The target was the bacterial ribonuclease P protein component.

Target sequence: MVPAQNRLKGAKEIKLLFEKGRGAFGILCGIKYRKNNLKISRFAFVVGLKVSKSAVKRNTAKRRLREAVRKHIKETKPGLDVAIIAKQAIIEAKFDQIEKDVVGLFKKIGLL

Starting nanobody, numbered sequentially along the chain rather than by an antibody scheme: EVQLVESGGGLVQAGGSLRLSCVASGISLEYSYNAWYRQPPGNERDWVATILERITYYADSVKGRFTVSRDNAKNTLYLQMNSLEPEDTATYYCWDFYDNIWGQGTLVTVSS

Modelled complex:
Amino acid sequence: MVPAQNRLKGAKEIKLLFEKGRGAFGILCGIKYRKNNLKISRFAFVVGLKVSKSAVKRNTAKRRLREAVRKHIKETKPGLDVAIIAKQAIIEAKFDQIEKDVVGLFKKIGLL
Amino acid sequence: EVQLVESGGGLVQAGGSLRLSCVASGISLEYSYNAWYRQPPGNERDWVATILERITYYADSVKGRFTVSRDNAKNTLYLQMNSLEPEDTATYYCWDFYDNIWGQGTLVTVSS
């Protein structure tokens, strides 16, 4: 699991990401991100009905995204709030493809 | 083949109303993450409103005056603009997150 300090949970902060956040786009997911004033970066994971109407499949995708981020969390730079938003293609992807997409996006935005 | 097409822009007097439409082809807007942006003459593109599944968000400058909505049967995103001000003059663009695609824009001119 992603460490508690790195979890983005506040409704106001998540709203700001969808309003004012910058975007970066991969094949399996995309991100919305903005600067925070913290010594850490925080992550939210979004898997909506656009991805699958099956709650089981959405929950599985969310866990796989969390694990991909968890594996790299200690290398991430501080100071960003990030929402990671799954795309439909994630449902049939292998974990290493998800990890590659996440790492690629993190490099694009300067988080890695 | 994937396309968003805006329409409904034009010249309107301050205090007036317009409804913008954004018709999607090649993708479905159902459960999608869509937004309206605007670019005032000589300025950068500014965020106006977002619809994420059923949740809506608005820039402070348009809150209470603009309403974003989506008609899934017509695969169309709408922006109802009321109480228009000269500062609302801009080219308005619709956007889809999942395909990262923009329309070509529709010009709104608000005269004093």
């Amino acid at each position: 699991m992603v460490p508690a300090q790195n979890r983005l949970k506040g409704a106001k902060e998540i709203k700001l990401l969808f309003e004012k956040g910058r975007g970066a786009f991969g094949i399996l997911c995309g991100i919305k991100y903005r600067k925070n004033n913290l010594k850490i970066s925080r992550f939210a994971f979004v898997v909506g009905l656009k991805v699958s109407k099956s709650a089981v499949k959405r929950n599985t995708a969310k866990r796989r995204l969390r694990e991909a981020v968890r594996k790299h969390i200690k290398e991430t730079k501080p100071g960003l709030d990030v929402a990671i938003i799954a795309k439909q293609a994630i449902i049939e992807a292998k974990f290493d493809q998800i990890e590659k997409d996440v790492v690629g996006l993190f490099k694009k935005i300067g988080l890695l | 083949e994937v396309q968003l097409v805006e329409s409904g822009g034009g010249l309107v007097q301050a205090g007036g109303s317009l409804r913008l439409s954004c018709v999607a082809s090649g993708i479905s807007l159902e459960y999608s993450y869509n937004a309206w942006y605007r670019q005032p003459p000589g300025n950068e593109r500014d965020w106006v409103a977002t619809i994420l599944e059923r949740i809506t968000y608005y820039a402070d400058s348009v809150k209470g005056r603009f309403t974003v909505s989506r008609d899934n049967a017509k695969n169309t995103l709408y922006l109802q603009m009321n109480s228009l001000e000269p500062e609302d003059t801009a080219t308005y663009y619709c956007w889809d997150f999942y395909d990262n695609i923009w329309g070509q824009g529709t010009l709104v001119t608000v005269s004093s």

Every structure and binding outcome here was predicted by computer, and none was measured.

Round 1 made two swaps in the starting design, Y31I+Y57W. The nanobody's Y31, in CDR1, lay against the target's L49, K50 and K53, while Y57, in CDR2, rested on the target's helical residues K15 and E19. The result was a far poorer predicted binder, so the starting design remained the reference, the best so far and the base for the next round. I31 kept L49 and K50 but not K53, and W57 traded E19 for F18. Over in CDR3, Y98 came away from the target's I85. The bulkier tryptophan may have shifted how the nanobody sat, though the two swaps could not be judged separately.

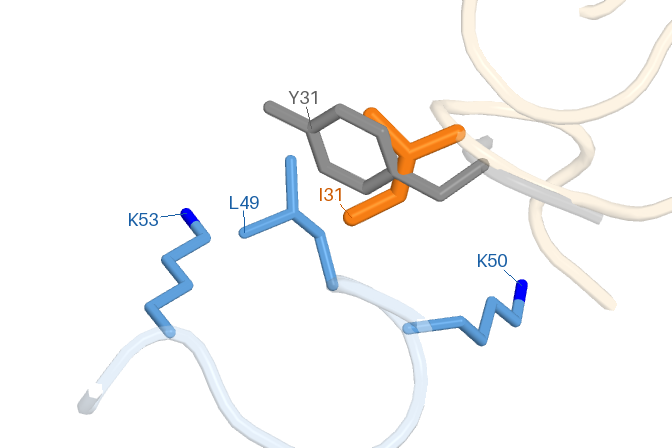
Y31I beside the target's L49, K50 and K53, with the old side chain in gray, the new one in orange and target residues in blue. The close-ups each come from a single predicted structure, whose polar contacts are dashed; a bond that most other predictions lack is treated as absent in the text.

Round 2 tried Y57A alone, removing the ring that lay on the target's K15 and E19. This was expected to hurt badly, and it was dropped. Alanine still reached E19 but no longer touched K15. A plausible reading is that the design gave up its hold on that lysine and got nothing in return.

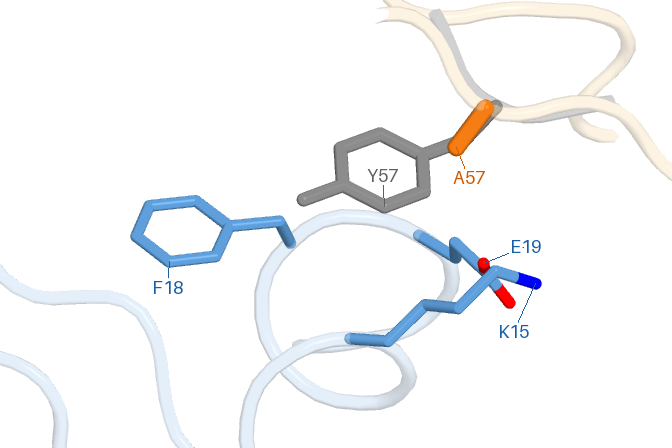
Y57A with the target's K15, F18 and E19.

In round 3 the swap was S28W, at a CDR1 residue whose backbone made a hydrogen bond to the target's K50. Predicted binding fell sharply, and the reference stood. The model could not place this variant on the target with any confidence, so there were no reliable contacts to explain the drop.

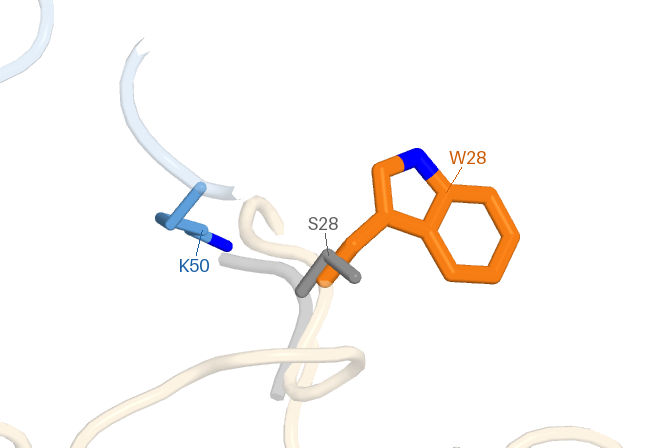
S28W near the target's K50.

Round 4 replaced two tyrosines with acids, Y31D+Y98E. Y31 had covered the target's L49, K50 and K53. Y98 had leaned on K50 and I85, with a hydrogen bond from its backbone to K87. Together the swaps were expected to make little difference, and neither was kept. D31 held on to L49 and K50. E98 preserved the backbone bond, moved against K87 and Q88, and hydrogen-bonded to the backbone of Q88. The nanobody's S32 also gained a hydrogen bond to K50, and its F97 met K87. Acids are reasonable neighbors for a lysine-rich surface, and the new contacts may simply have balanced the lost ones.

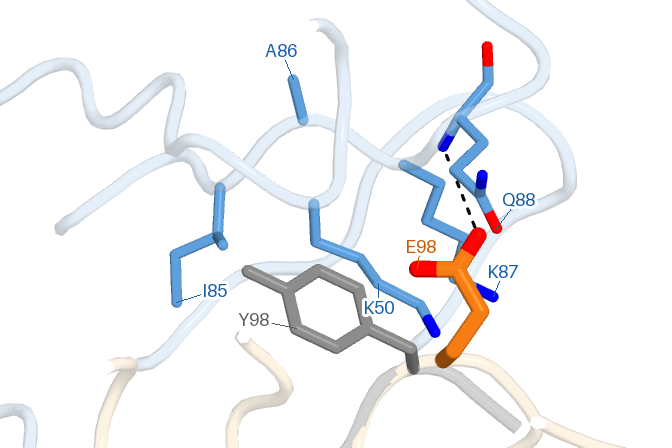
Y98E among the target's K50, I85, A86, K87 and Q88.

Round 5 combined S32G+L52F. S32, in CDR1, only grazed the target's K50, and L52, in CDR2, sat against the target's F18. The pair gave a better predicted binder and became the new reference. F52 stayed on F18 and also reached V46, on a strand of the target. G32 made no lasting contact, but the backbone of the nearby E30 gained a hydrogen bond to K50. Phenylalanine probably covered the hydrophobic patch more fully than leucine, and glycine may have let CDR1 settle differently. Either swap, or both, could have supplied the gain.

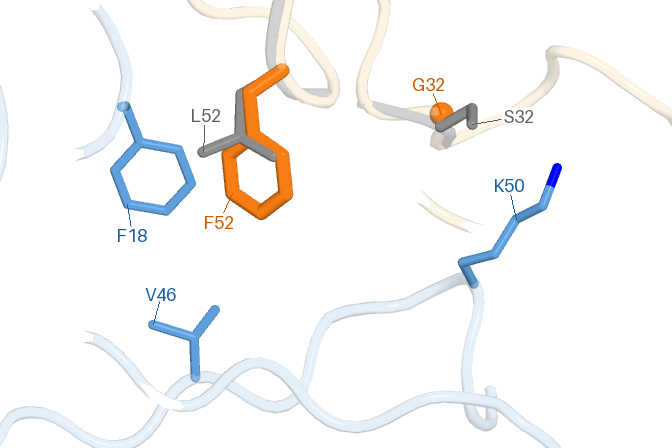
L52F and S32G with the target's F18, V46 and K50.

Next came Y33W+Y98R, in round 6. The nanobody's Y33, in CDR1, hydrogen-bonded to the backbone of the target's F18 and nestled against F18, K32 and I85. Y98 touched the target's K50 and kept its backbone bond to K87. These swaps were expected to hurt a great deal and were discarded. No trustworthy pose emerged, so any explanation rested on chemistry alone. Tryptophan is larger than tyrosine and lacks its hydroxyl, while arginine would bring positive charge close to the target's lysines. Either might have been the trouble.

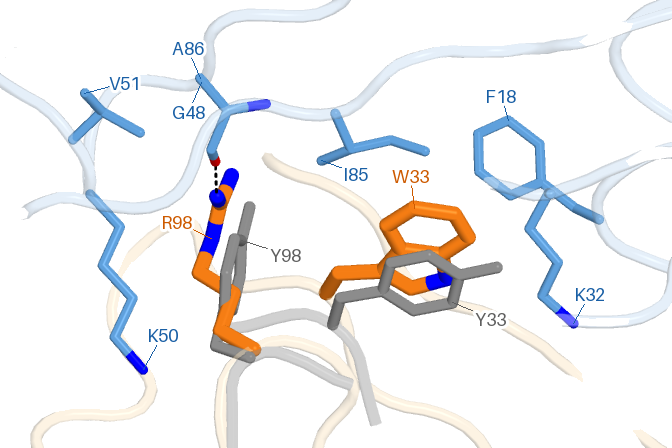
Y33W and Y98R with target residues including F18, K32, K50 and I85.

Round 7 returned to S28W, now in the reference carrying G32 and F52, where the backbone of S28 still bonded to the target's K50. The variant was a poorer predicted binder and was set aside. This time there was a pose to inspect: W28 kept its own backbone bond, but the nanobody's E30 lost its bond to K50. The large ring added no contact and may have disturbed the loop around it.

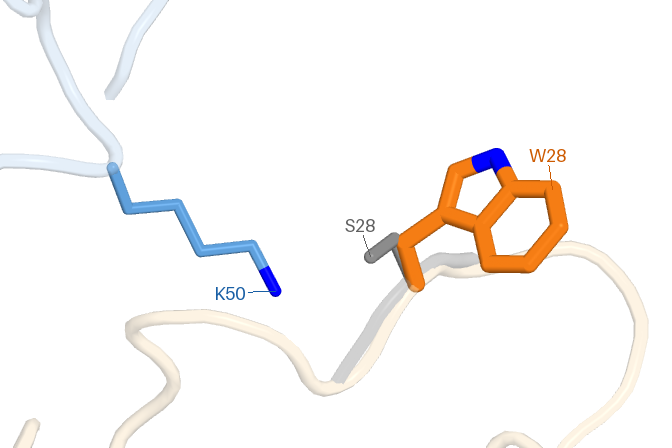
S28W and the target's K50, in the design carrying G32 and F52.

Round 8 changed two phenylalanines, F52R+F97M. F52 lay on the target's F18 and V46, and F97, in CDR3, spread across the target's F25, G30, K32 and I85. What came out was a much poorer predicted binder, leaving the reference in place. R52 kept only F18, and M97 kept only F25 and I85. Elsewhere, the nanobody's Y33 lost its hydrogen bond to the backbone of F18, and its framework residue W47 left K20. A charged group is an awkward match for a hydrophobic patch, and methionine lacks the flat face of a ring, so both swaps may have contributed.

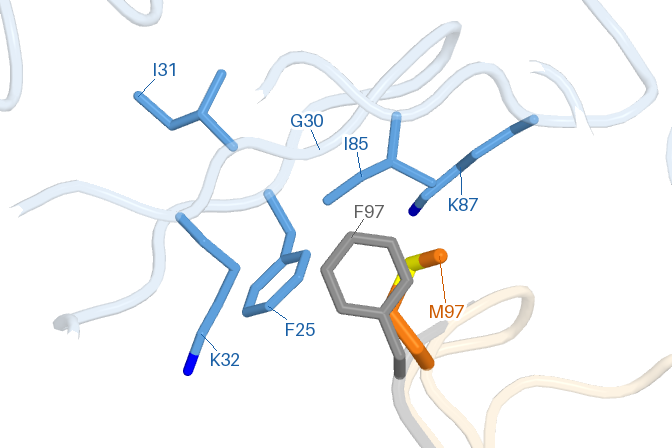
F97M with the target's F25, G30, I31, K32, I85 and K87.

Round 9 put glutamine in place of the serine whose backbone bonded to the target's K50, with S28Q. Predicted binding was essentially unchanged, and serine stayed. Q28 made the same bond and nothing more. Because the contact ran through the main chain, the position could apparently accept a flexible polar side chain, even though tryptophan had fared poorly.

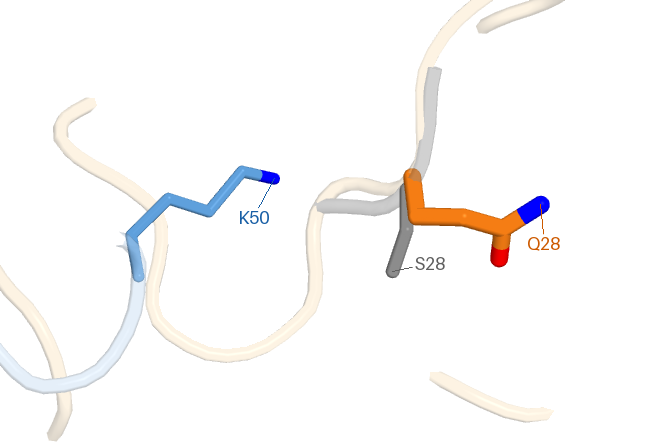
S28Q next to the target's K50.

The swap in round 10 was T50V, at a CDR2 residue that only brushed the target's F18. It was expected to help, and the valine design took over as the reference. V50 made light contact with both F18 and E19. Valine has nearly the shape of threonine, with a methyl in place of the hydroxyl. The contacts changed too little to explain much, but a nonpolar group may have been more comfortable beside the target's aromatic ring.

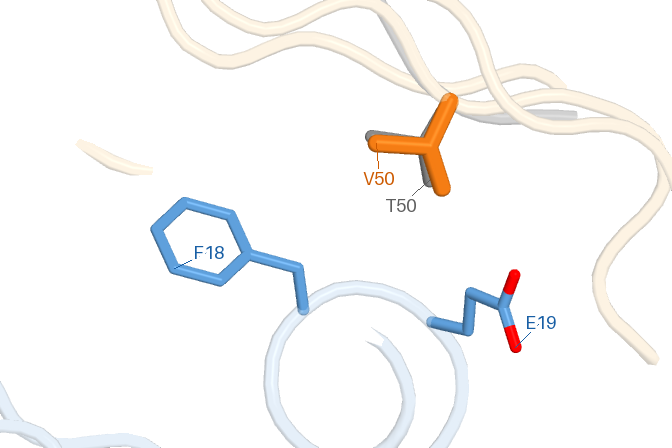
T50V beside the target's F18 and E19.

Round 11 paired V50T+E53D. V50 was in light contact with the target's F18 and E19, while E53, also in CDR2, lay against L49 and hydrogen-bonded to its backbone. The combination was expected to hurt and was not adopted. T50 skimmed only F18, and D53 lost the hydrogen bond and hardly reached L49. Other nanobody contacts went too: Y33 with the target's K32, W47 with K20, and Y98 with I85. Aspartate, a carbon shorter than glutamate, probably could not span the gap. Still, undoing the helpful valine could itself have accounted for the decline.

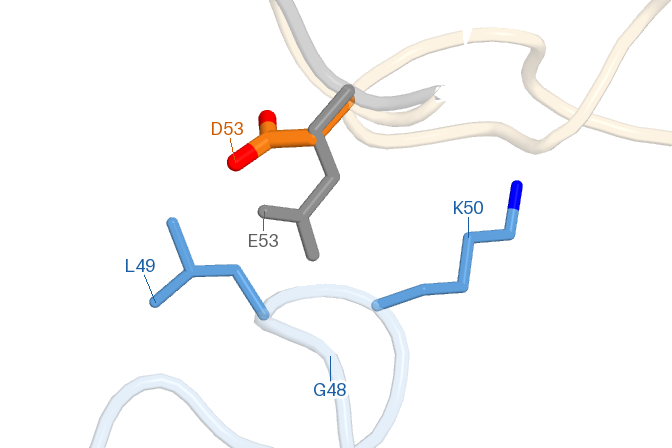
E53D with the target's G48, L49 and K50.

In round 12, N100Q lengthened a CDR3 side chain that rested on the target's F25. This made for a poorer predicted binder, so asparagine was retained. Q100 still touched F25, but the nanobody's W95 no longer did. The extra carbon may have crowded the tryptophan away from the ring they had shared.

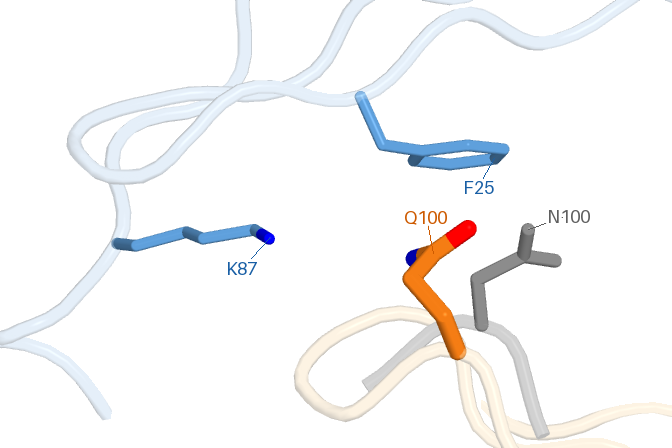
N100Q with the target's F25 and K87.

Round 13 tested D99E, at a CDR3 position with no persistent contact to the target. The swap was expected neither to help nor to hurt, and it was not carried forward. E99 stayed clear of the target as well, which fitted the flat outcome. The backbone bond from the nanobody's E30 to the target's K50 disappeared, suggesting that this bond was not essential.

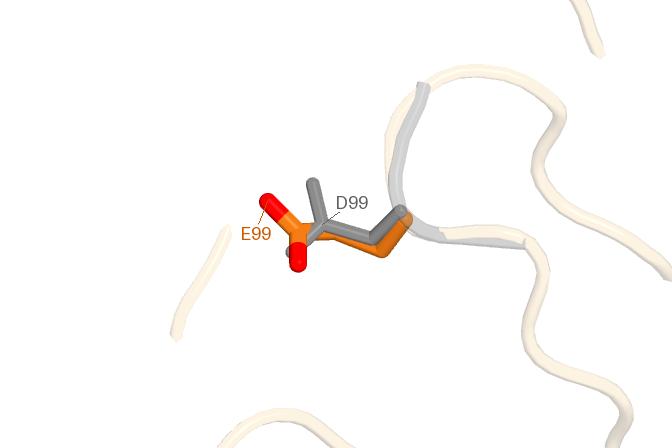
D99E, with no target residue close enough to be drawn.

Round 14 took Y31D on its own, again replacing the ring that lay along the target's L49, K50 and K53. The variant was about as good a predicted binder as the reference, which was left unchanged. D31 kept L49, gave up K50 and formed a salt bridge with K53. An exposed salt bridge often yields little, since both charges are already well accommodated by water, and here it may only have offset the lost packing.

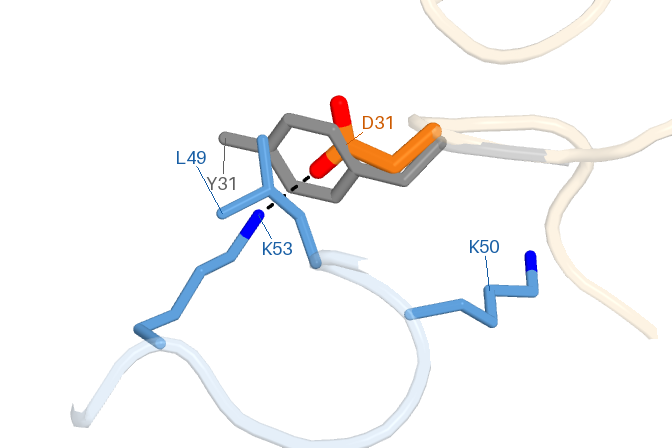
Y31D with the target's L49, K50 and K53.

Round 15 removed a side chain entirely with Y57G, where the tyrosine had been resting on the target's K15 and E19. A better predicted binder resulted, and it became the reference. G57 scarcely touched either residue, but its CDR2 neighbors moved in: I55 settled against the target's K15 and F18, and the backbone of T56 hydrogen-bonded to K15. Meanwhile, the nanobody's Y98 lost contact with I85. Glycine can adopt backbone shapes that other residues cannot, which may have let the loop close on the helix. Alanine had brought no such compensation in round 2, although it was tried in an earlier design, so the comparison was imperfect.

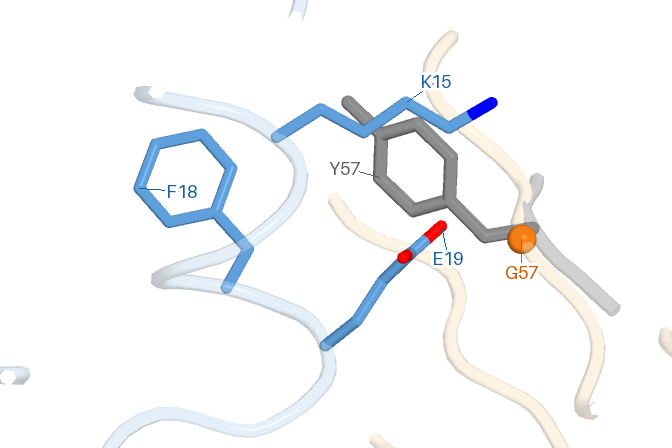
Y57G with the target's K15, F18 and E19.

Round 16 made two CDR2 swaps, F52W+Y58N. F52 was seated on the target's F18 and V46, and Y58 just reached E19. They were expected to hurt, and both were dropped. W52 touched the same residues as phenylalanine, N58 had no stable contact, and the nanobody's I55 came off K15 and F18. The larger ring may have displaced I55, or losing Y58 may have loosened the loop.

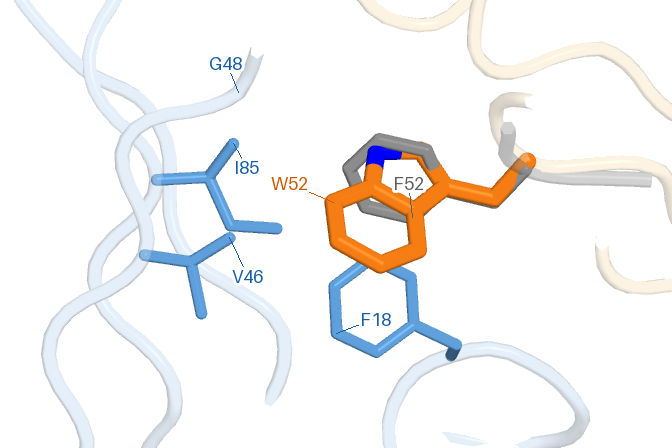
F52W with the target's F18, V46, G48 and I85.

Round 17 trimmed a CDR1 side chain with Y31A. In this reference the tyrosine touched the target's L49 and K50. Predicted binding held about level, and tyrosine stayed. A31 made only glancing contact with those residues. Along with the neutral Y31D, this suggested that the ring contributed little despite lying at the interface. It also hinted that Y57W was the costlier swap in round 1, although isoleucine was never tried alone.

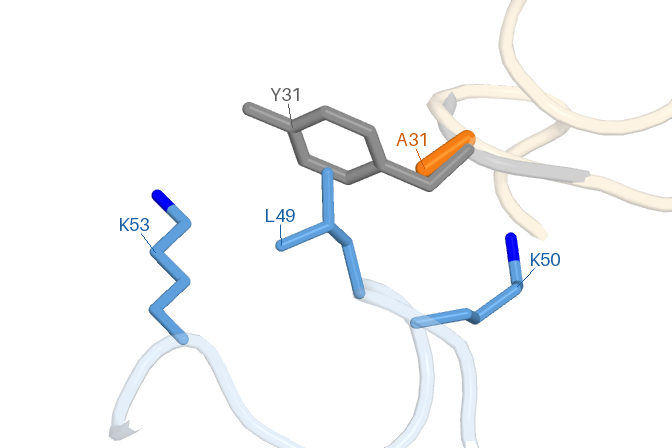
Y31A near the target's L49, K50 and K53.

Round 18 brought together Y58S+F97Y. Y58 was at the fringe of the target's E19, and F97 lay across the target's F25, G30, K32 and I85. The design was a far poorer predicted binder and did not replace the reference. S58 still brushed E19. Y97 hydrogen-bonded to the backbones of G30 and I85 and traded its K32 contact for K87. However, the nanobody's Y33 lost K32, I55 lost F18, and T56 lost its bond to K15. Fitting the new hydroxyl may have shifted the nanobody, or the smaller residue at 58 may have unsettled CDR2. In either case, the added hydrogen bonds did not make up the loss.

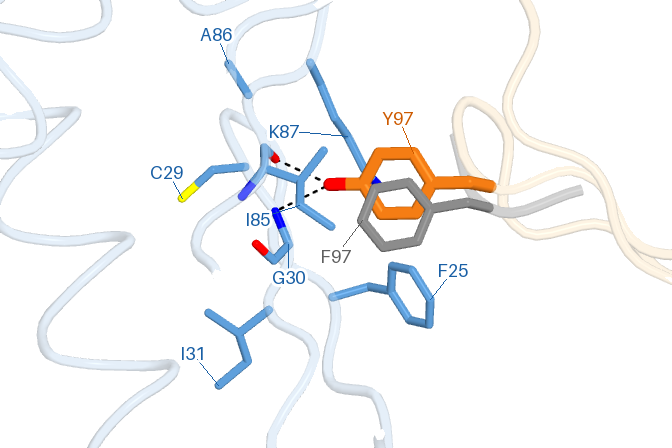
F97Y with target residues including F25, G30, I85 and K87.

The best design overall was the reference from round 15, carrying S32G+T50V+L52F+Y57G. It was a far better predicted binder than the start, and its interface was modelled with confidence.

Final sequence: EVQLVESGGGLVQAGGSLRLSCVASGISLEYGYNAWYRQPPGNERDWVAVIFERITGYADSVKGRFTVSRDNAKNTLYLQMNSLEPEDTATYYCWDFYDNIWGQGTLVTVSS

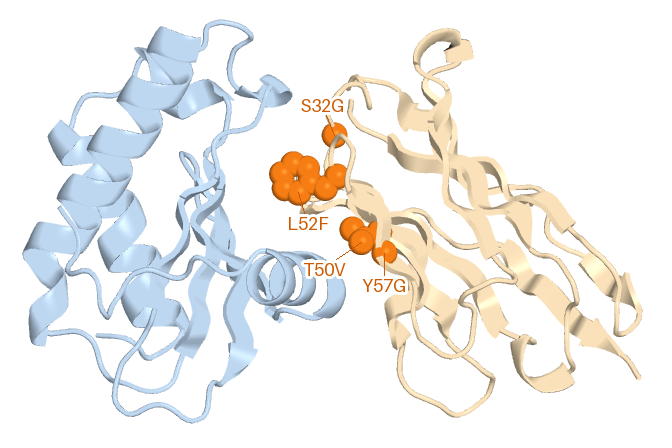
The whole final complex, with the target in pale blue, the nanobody in pale orange and the side chains that differ from the start as orange spheres.

For this target, the predictions favored close, mostly nonpolar packing on two patches. Around the target's F18, they favored the nanobody's Y33, with its hydrogen bond to the target backbone, a phenylalanine at 52 that also reached V46, and valine over threonine at 50. Glycine at 57 appeared to let I55 and T56 engage the target's K15, with W47 lying on E19 and K20 nearby. Around the target's F25, the preferred set was W95, a phenylalanine at 97 that extended to I85, and the short asparagine at 100.

At the edges, the favored design used a glutamate at 53 long enough to reach the target's L49, and the backbones of S28, E30 and Y98 to bond with the target's K50 and K87. Positions 31 and 99 tolerated the swaps tried singly there, and adding acids near the target's lysines brought no predicted gain.

The predictions argued against tryptophan at 28, glutamine at 100 and, at least in the starting design, alanine at 57. They also disfavored tryptophan at 33, 52 or 57, arginine at 52 or 98, aspartate at 53, and replacements for Y58 or F97, though each of these was seen only alongside another swap.